# Mutating a minibinder against a phosphoribosyltransferase domain-containing protein

The target is a phosphoribosyltransferase domain-containing protein from Candidatus Roizmanbacteria.

Target sequence, possibly a single domain: MNEMKFIKISWTQFAKDCISLTKRLEDKKIDKIVAITRGGLVVARILSDLLDVPISHITIASYANLQQQKVPRVTEASSNNYHGQTILITDEVSDTGHTFKRALSYFENLSVGRIYTLATYIKPKTIYTPDFYQRTINAWIIFPYEIKETADAFMKMYKDKNLVKKKLTEVGYEPWEIVAVIDKHS

Starting binder: NDEELFERLFALFKEAVGGEEVPPEFKEYFREEFKEMAAHGGLDEEDLFAFQFRMIRIYNRMKNQ

Folding the sequences together gives this model.
């Protein structure tokens, strides 16, 4: 059985990808960035600096209607007034696409002036392609700010600390990252 | 068939999370995600592995809320 491909994105590459995306936004007159938490926070923070635009946020559960309807639930929402504003909704990736569709549905009822969507990356089989994205990646993406979540999943799957350390090294973890998420030395 | 494949993947997921309780609504949510993945032509080995990783990641997030 073939193992899944992983790509670990460095902080440098992530920053370069965000800068490239900013160039595509120069003429859009964004009033506010709305980060889908948690994944959209880092790209939102970088774009907020580059565009000089404030940030708001929403939180959307990965599953919302467990009776077989696919409406992800908004579990935390911004207190800001969006009436008439041009907003940019951000996430790190459009993987299945459901999170963006839920975010768009939420804002449709709030008299927003204009909505743009952005993800740093998309997966080939997403049901929602954002208005802006940098690259299509057909691999599991390890973001530079998500090193523990991937390591925890490897521990659940393989249950062998030494094997997991080897696999993390193979996918591009540095020794200091492995210590932080597996060995927990002080 | 697709339903049998989903049941096998879910069983592997349950083994991965070990004796931890899995809400029935979690299973139904991922059954629907699996159907959509299959409808978009995504059932190669990499797709199935990624689906299992996603179930584990979302389960871990659910347990941490």
């Amino acid at each position: 059985m073939n193992e899944m491909k992983f790509i670990k994105i460095s902080w440098t590459q992530f920053a370069k990808d965000c800068i490239s995306l900013t160039k595509r936004l120069e003429d859009k007159k964004i009033d506010k960035i709305v980060a889908i938490t948690r994944g959209g926070l880092v790209v939102a923070r970088i774009l907020s600096d580059l565009l000089d635009v404030p940030i708001s946020h929403i939180t959307i559960a990965s599953y919302a209607n467990l009776q077989q309807q696919k409406v992800p639930r908004v579990t935390e929402a911004s207190s800001n007034n969006y009436h008439g504003q041009t907003i940019l909704i951000t996430d790190e990736v459009s993987d299945t696409g459901h999170t963006f569709k839920r975010a768009l549905s939420y804002f449709e009822n709030l008299s927003v002036g204009r909505i743009y969507t952005l993800a740093t990356y998309i997966k080939p089989k997403t049901i929602y392609t954002p208005d802006f994205y940098q690259r299509t990646i057909n691999a599991w993406i390890i973001f530079p700010y998500e090193i523990k979540e991937t390591a925890d999943a490897f521990m659940k799957m393989y249950k062998d600390k030494n094997l997991v350390k080897k696999k993390l090294t193979e996918v591009g973890y540095e020794p200091w990252e492995i210590v932080a998420v597996i060995d927990k030395h002080s | 068939n697709d339903e049998e494949l989903f049941e096998r993947l879910f069983a592997l997921f349950k083994e991965a999370v070990g004796g931890e309780e899995v809400p029935p609504e979690f299973k139904e949510y991922f059954r629907e995600e699996f159907k959509e993945m299959a409808a978009h032509g995504g059932l190669d080995e990499e797709d199935l592995f990624a689906f299992q990783f996603r179930m584990i990641r979302i389960y871990n997030r659910m347990k941490n809320q």

All structures and binding outcomes here are computed predictions, not assay results.

## Step 1: Gly18 to Ala, Tyr29 to Ala

Binder Gly18, in a loop, has no lasting target contact. Tyr29, in helix 2, lies against target Ser62, Tyr63 and Leu66 and hydrogen-bonds to the Ser62 backbone. When both become alanine, predicted binding improves, and this variant becomes the parent for further mutation.

Ala18 grazes target Lys159, and Ala29 keeps only Leu66. Lost contacts hardly explain a gain, though removing the bulky ring may let the binder settle better.

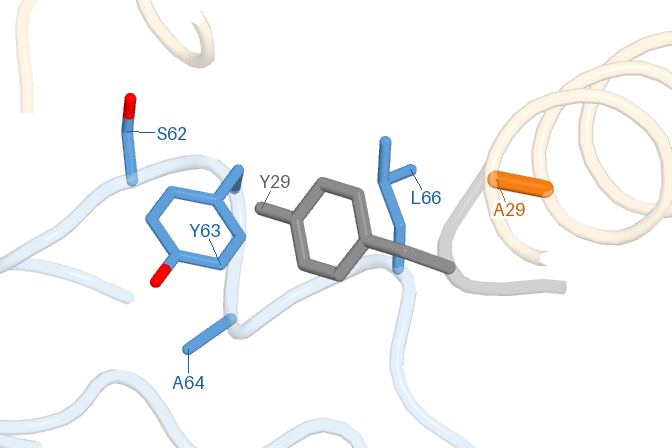
Tyr29 to Ala, with the old side chain gray, the new one orange, and target Ser62, Tyr63 and Leu66 blue. Dashes in these pictures mark polar contacts in a single prediction; only those that persist from model to model count as bonds in the text.

## Step 2: Phe49 to Met, Ala50 to Val

Both helix 3 residues touch target Met4, and Phe49 also reaches Met157 and Tyr158. Next to the parent, the variant is predicted to bind better, so both mutations stay.

Met49 keeps target Met4 and Met157, while Val50 stays on Met4. Flexible methionine and the larger valine may fit this nonpolar patch more closely, though their contributions cannot be separated.

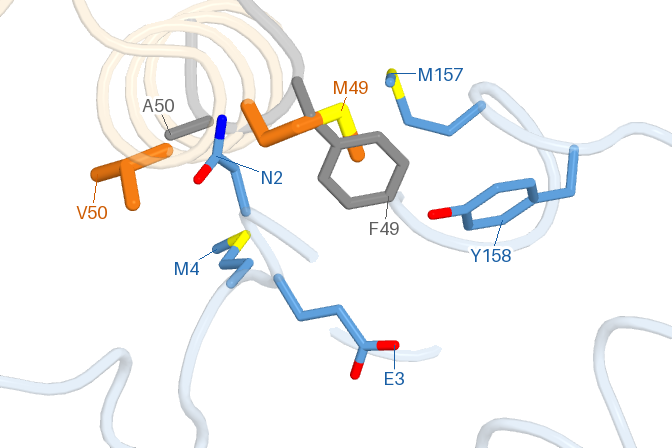
Phe49 to Met and Ala50 to Val, with target Met4, Met157 and Tyr158.

## Step 3: Val50 to Gln, Ile56 to Val

In helix 3, Val50 rests on target Met4, and Ile56 on Ala153, Lys156 and Met157. The variant is expected to bind far less tightly than the parent and is dropped.

Gln50 still meets target Met4, but Val56 loses Met157. A polar amide on a nonpolar surface and a shortened hydrophobic side chain could both cost binding.

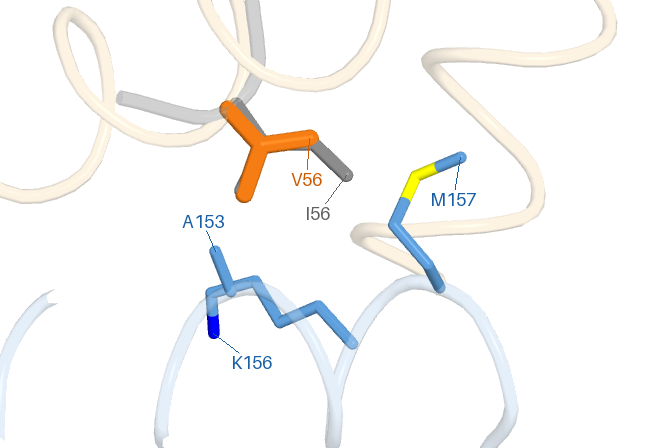
Ile56 to Val, with target Ala153, Lys156 and Met157.

## Step 4: Glu33 to Leu, Met37 to His

In helix 2, Glu33 hydrogen-bonds to target Tyr63, while Met37 has no regular partner. Were the binder to take on both mutations, the predicted result would be a large loss of binding. The parent stays.

Neither new residue engages the target. Leucine cannot replace the glutamate's hydrogen bond, a plausible cause.

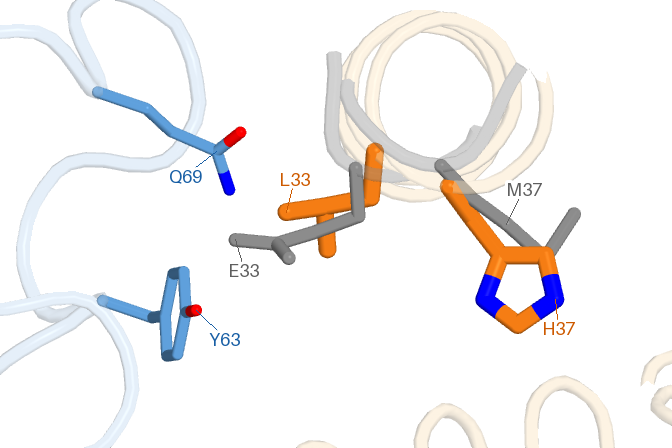
Glu33 to Leu and Met37 to His, with target Tyr63 and Gln69.

## Step 5: Asp47 to Glu, Met62 to Ser

In helix 3, Asp47 lacks a stable contact, and Met62 leans on target Tyr63. In the model, this form performs worse than the parent and is set aside.

Glu47 only brushes target Lys125, and Ser62 loses Tyr63. Serine is probably too short and polar to cover that ring.

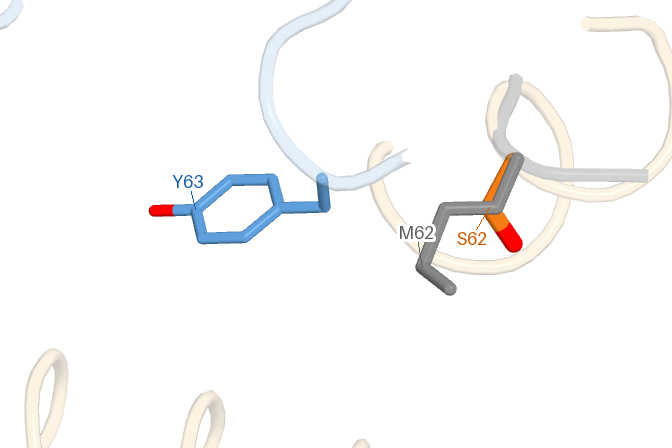
Met62 to Ser, with target Tyr63.

## Step 6: Glu45 to Pro, Arg57 to Val

Glu45, early in helix 3, has no lasting contact. Binder Arg57 forms a salt bridge with target Asp95 and lies against Trp140 and Glu149. Following these mutations, computed binding is enhanced, giving a new parent.

Pro45 stays off the target, and Val57 keeps Trp140 and Glu149 without the salt bridge. The binder shifts, bringing its Met49, Phe53 and Arg54 against target Phe6, Thr150 and Trp140, respectively. Compact valine may allow closer packing, and proline may suit the start of a helix.

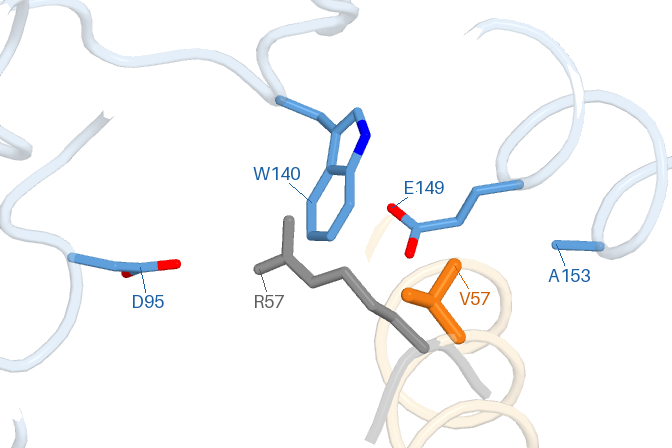
Arg57 to Val, with target Asp95, Trp140 and Glu149.

## Step 7: Phe26 to Glu, Ala29 to Arg

In helix 2, Phe26 has no consistent target contact, and Ala29 just reaches target Leu66. When these mutations enter the parent, predicted binding declines, so neither is kept.

Glu26 skims target Ser62 and Tyr63, and Arg29 rests on Tyr63. The binder moves, and its Met49 loses target Phe6 and Met157. Renewed bulk at position 29 may unseat it, or losing Phe26 may disturb its fold.

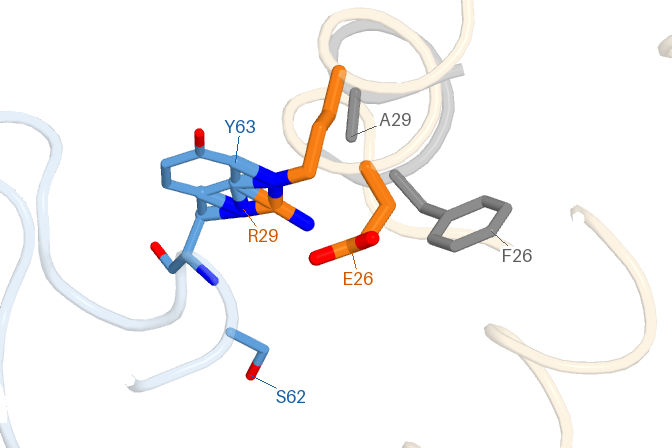
Phe26 to Glu and Ala29 to Arg, with target Ser62 and Tyr63 and the old binder overlaid on the new pose.

## Step 8: Pro24 to Gln, Phe53 to Leu

Pro24, in helix 2, has no regular partner. Phe53, in helix 3, nestles among target Phe6, Trp140, Thr150, Ala153, Phe154 and Met157. The variant is predicted to bind about as well as the parent, which stays.

Leu53 loses target Phe6 and Thr150 but keeps the rest, suggesting that this pocket accepts a nonaromatic hydrophobic residue.

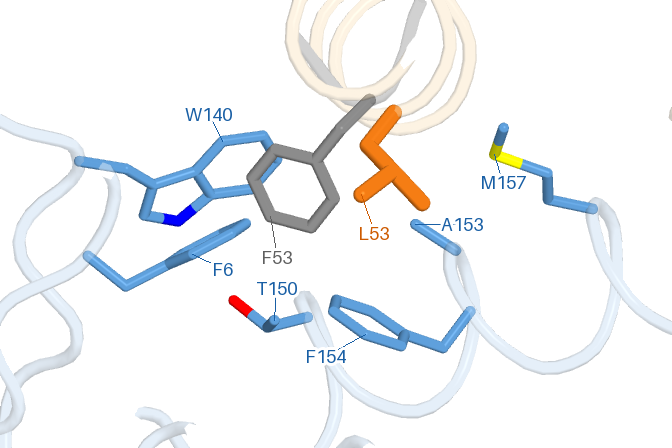
Phe53 to Leu, with target Phe6, Trp140, Phe154 and Met157.

## Step 9: Val50 to Asn, Val57 to Ala

Binder Val50 now touches target Lys5, while Val57 sits on Trp140 and Glu149. The variant is expected to bind much less tightly than the parent and is discarded.

Asn50 meets target Met4 instead, and Ala57 keeps only Trp140. Both mutations remove nonpolar surface, which probably loosens helix 3's grip.

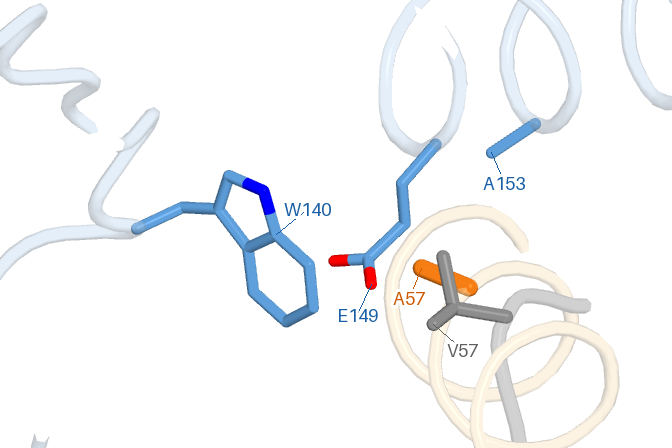
Val57 to Ala, with target Trp140, Glu149 and Ala153.

## Step 10: Glu25 to Leu, Glu46 to Tyr

Glu25, in helix 2, touches target Gln67, and Glu46, in helix 3, touches target Lys5. Were the binder to adopt both mutations, modelled binding would hardly change. The parent is retained.

Leu25 meets target Leu66, while Tyr46 lies on target Met4 and hydrogen-bonds to the Lys5 backbone. The binder also shifts, pulling its Met49 off target Phe6 and Met157, so gains and losses may cancel.

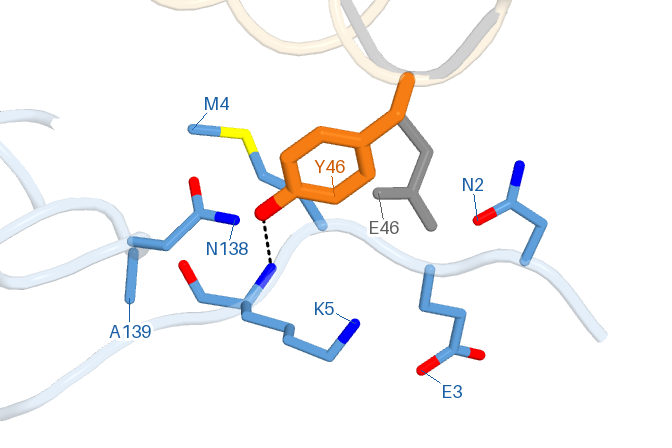
Glu46 to Tyr, with target Met4 and Lys5 and the old binder overlaid on the new pose.

## Step 11: Arg54 to His, Asn60 to Tyr

In helix 3, Arg54 lies against target Trp140, and Asn60 hydrogen-bonds to target Lys156. This form is predicted to perform worse than the parent and is dropped.

Both contacts survive, and Tyr60 also presses against Lys156. However, binder Glu20 loses its salt bridge to that lysine, perhaps because the ring crowds it.

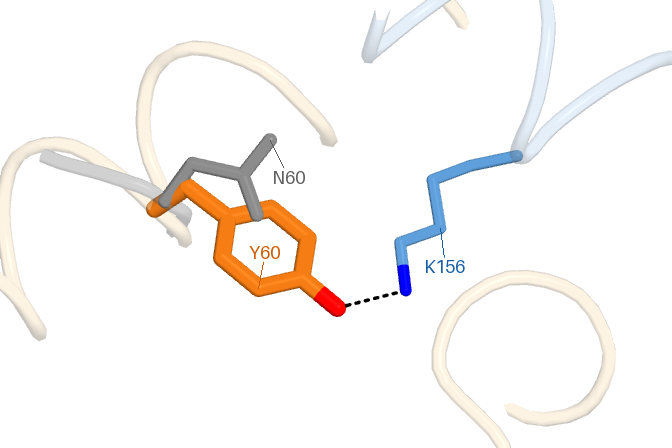
Asn60 to Tyr, with target Lys156.

## Step 12: Glu15 to Leu, Met62 to Phe

Glu15, in helix 1, grazes target Lys159, and binder Met62 now only brushes target Tyr63. Following these mutations, computed binding is reduced, and the parent stays.

Leu15 remains marginal. Phe62 rests more fully on Tyr63, but binder Met49 loses target Phe6. Extra bulk at one end of helix 3 may disturb the other.

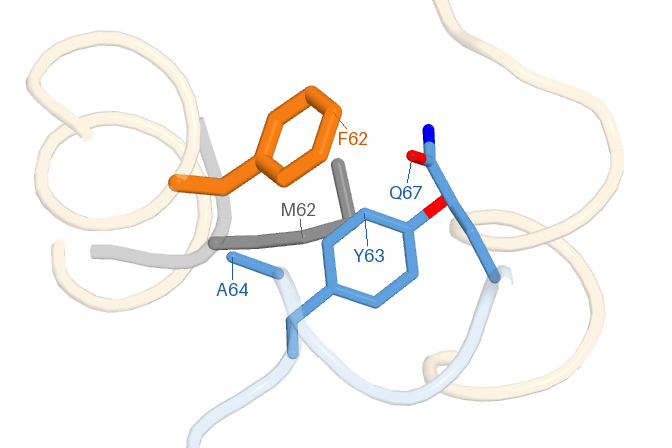
Met62 to Phe, with target Tyr63, Ala64 and Gln67.

## Step 13: Glu15 to Gln, Ile56 to Val

Binder Glu15 skims target Lys159, while Ile56 contacts target Ala153, Lys156 and Met157. When both mutations are introduced, predicted binding declines, so neither is kept.

Gln15 still skims the lysine but cannot complement its charge, and Val56 again loses Met157. Either change could contribute.

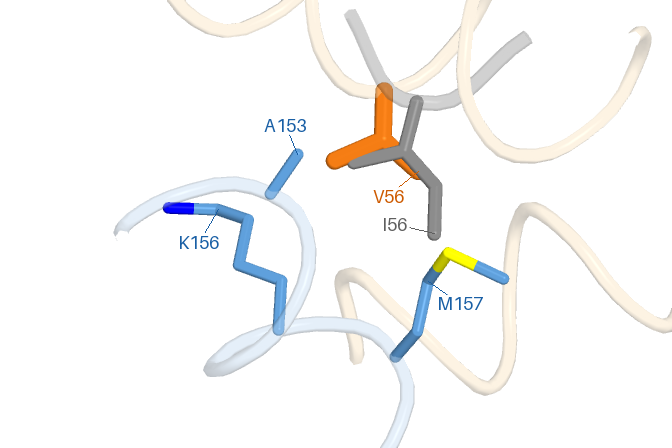
Ile56 to Val, with target Ala153, Lys156 and Met157.

## Step 14: Val50 to Glu, Val57 to Phe

Binder Val50 rests on target Lys5, and Val57 on Trp140 and Glu149. Next to the parent, the variant is predicted to bind far worse and is discarded.

The binder shifts. Glu50 touches target Met4 and forms a salt bridge with Lys123, but approaches the negatively charged Asp95. Phe57 keeps the valine's partners. Charge repulsion, an oversized ring or both may be responsible.

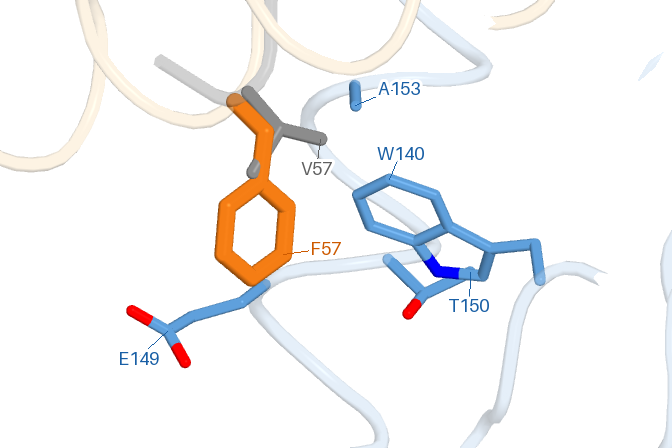
Val57 to Phe, with target Trp140, Glu149, Thr150 and Ala153.

## Step 15: Ile56 to Val, Asn60 to Glu

Binder Ile56 touches target Ala153, Lys156 and Met157, and Asn60 hydrogen-bonds to that lysine. The variant is expected to bind about as well as the parent, which stays.

Val56 once more loses Met157, and Glu60 lies against Lys156 without the hydrogen bond. A negative charge near the lysine might compensate, but the contacts do not clearly explain the result.

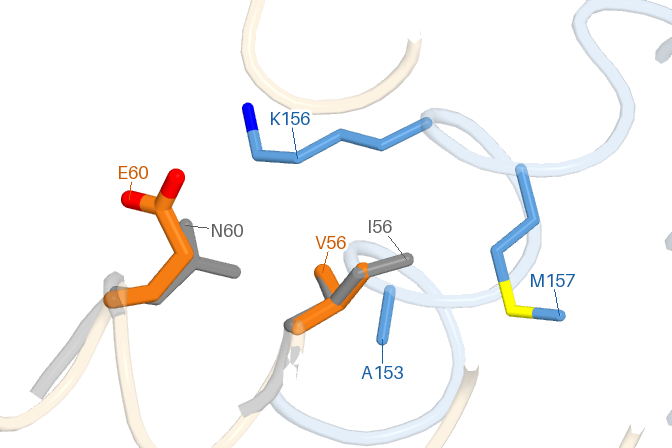
Ile56 to Val and Asn60 to Glu, with target Ala153, Lys156 and Met157.

## Step 16: Met37 to His, Asn64 to Arg

Neither Met37, in helix 2, nor Asn64, in helix 3, contacts the target consistently. This form is predicted to perform better than the parent and replaces it.

His37 still has no target partner. Arg64 lies against target Arg38, where added packing may outweigh repulsion between like charges, though neither mutation is tested alone. His37's presence here suggests that Glu33 to Leu drives the loss in step 4.

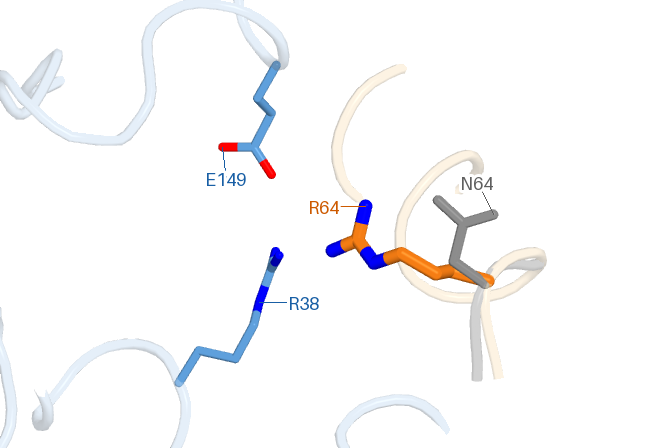
Asn64 to Arg, with target Arg38 and Glu149.

## The resulting design

The best design comes from step 16: NDEELFERLFALFKEAVAGEEVPPEFKEAFREEFKEHAAHGGLDPEDLMVFQFRMIVIYNRMKRQ

It carries Ala18, Ala29, His37, Pro45, Met49, Val50, Val57 and Arg64. It is predicted to bind far better than the starting binder, with a confidently modelled interface.

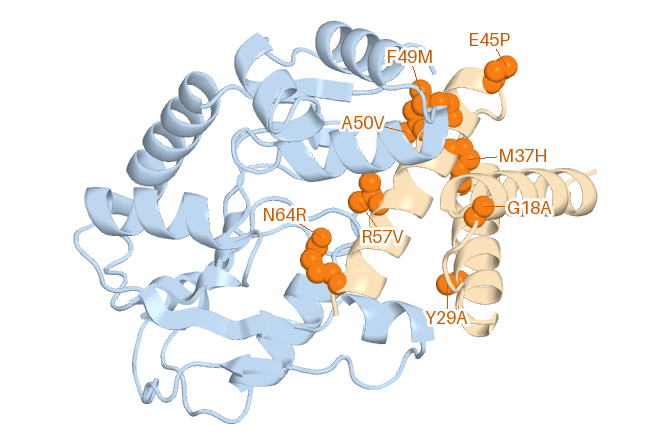
The final complex, with the target pale blue, the binder pale orange and the mutated side chains as orange spheres.

## What this target wants from a binder

The predictions favor a nonpolar face on helix 3, although paired mutations make each preference an inference. Binder Met49, Phe53, Ile56 and Val57 cover the target surface around Phe6, Trp140, Ala153 and Met157, with Val50 beside target Lys5. Position 53 appears to accept leucine, isoleucine is the safer choice at 56, and valine suits 50 and 57.

Polar contacts surround this face. Binder Glu20 and Asn60 engage target Lys156, Asp47 pairs with target Lys5, and Arg61 with target Glu149. At the edges, the predictions favor a small residue at 29, glutamate at 33, methionine at 62 and possibly arginine at 64.

They disfavor polar residues at 50, alanine or phenylalanine at 57, and leucine at 33, all found in variants with large predicted losses. Tyrosine at 60 and serine or phenylalanine at 62 accompany smaller losses. New edge contacts bring no predicted gain when binder Met49 loses its hold on the target's central patch.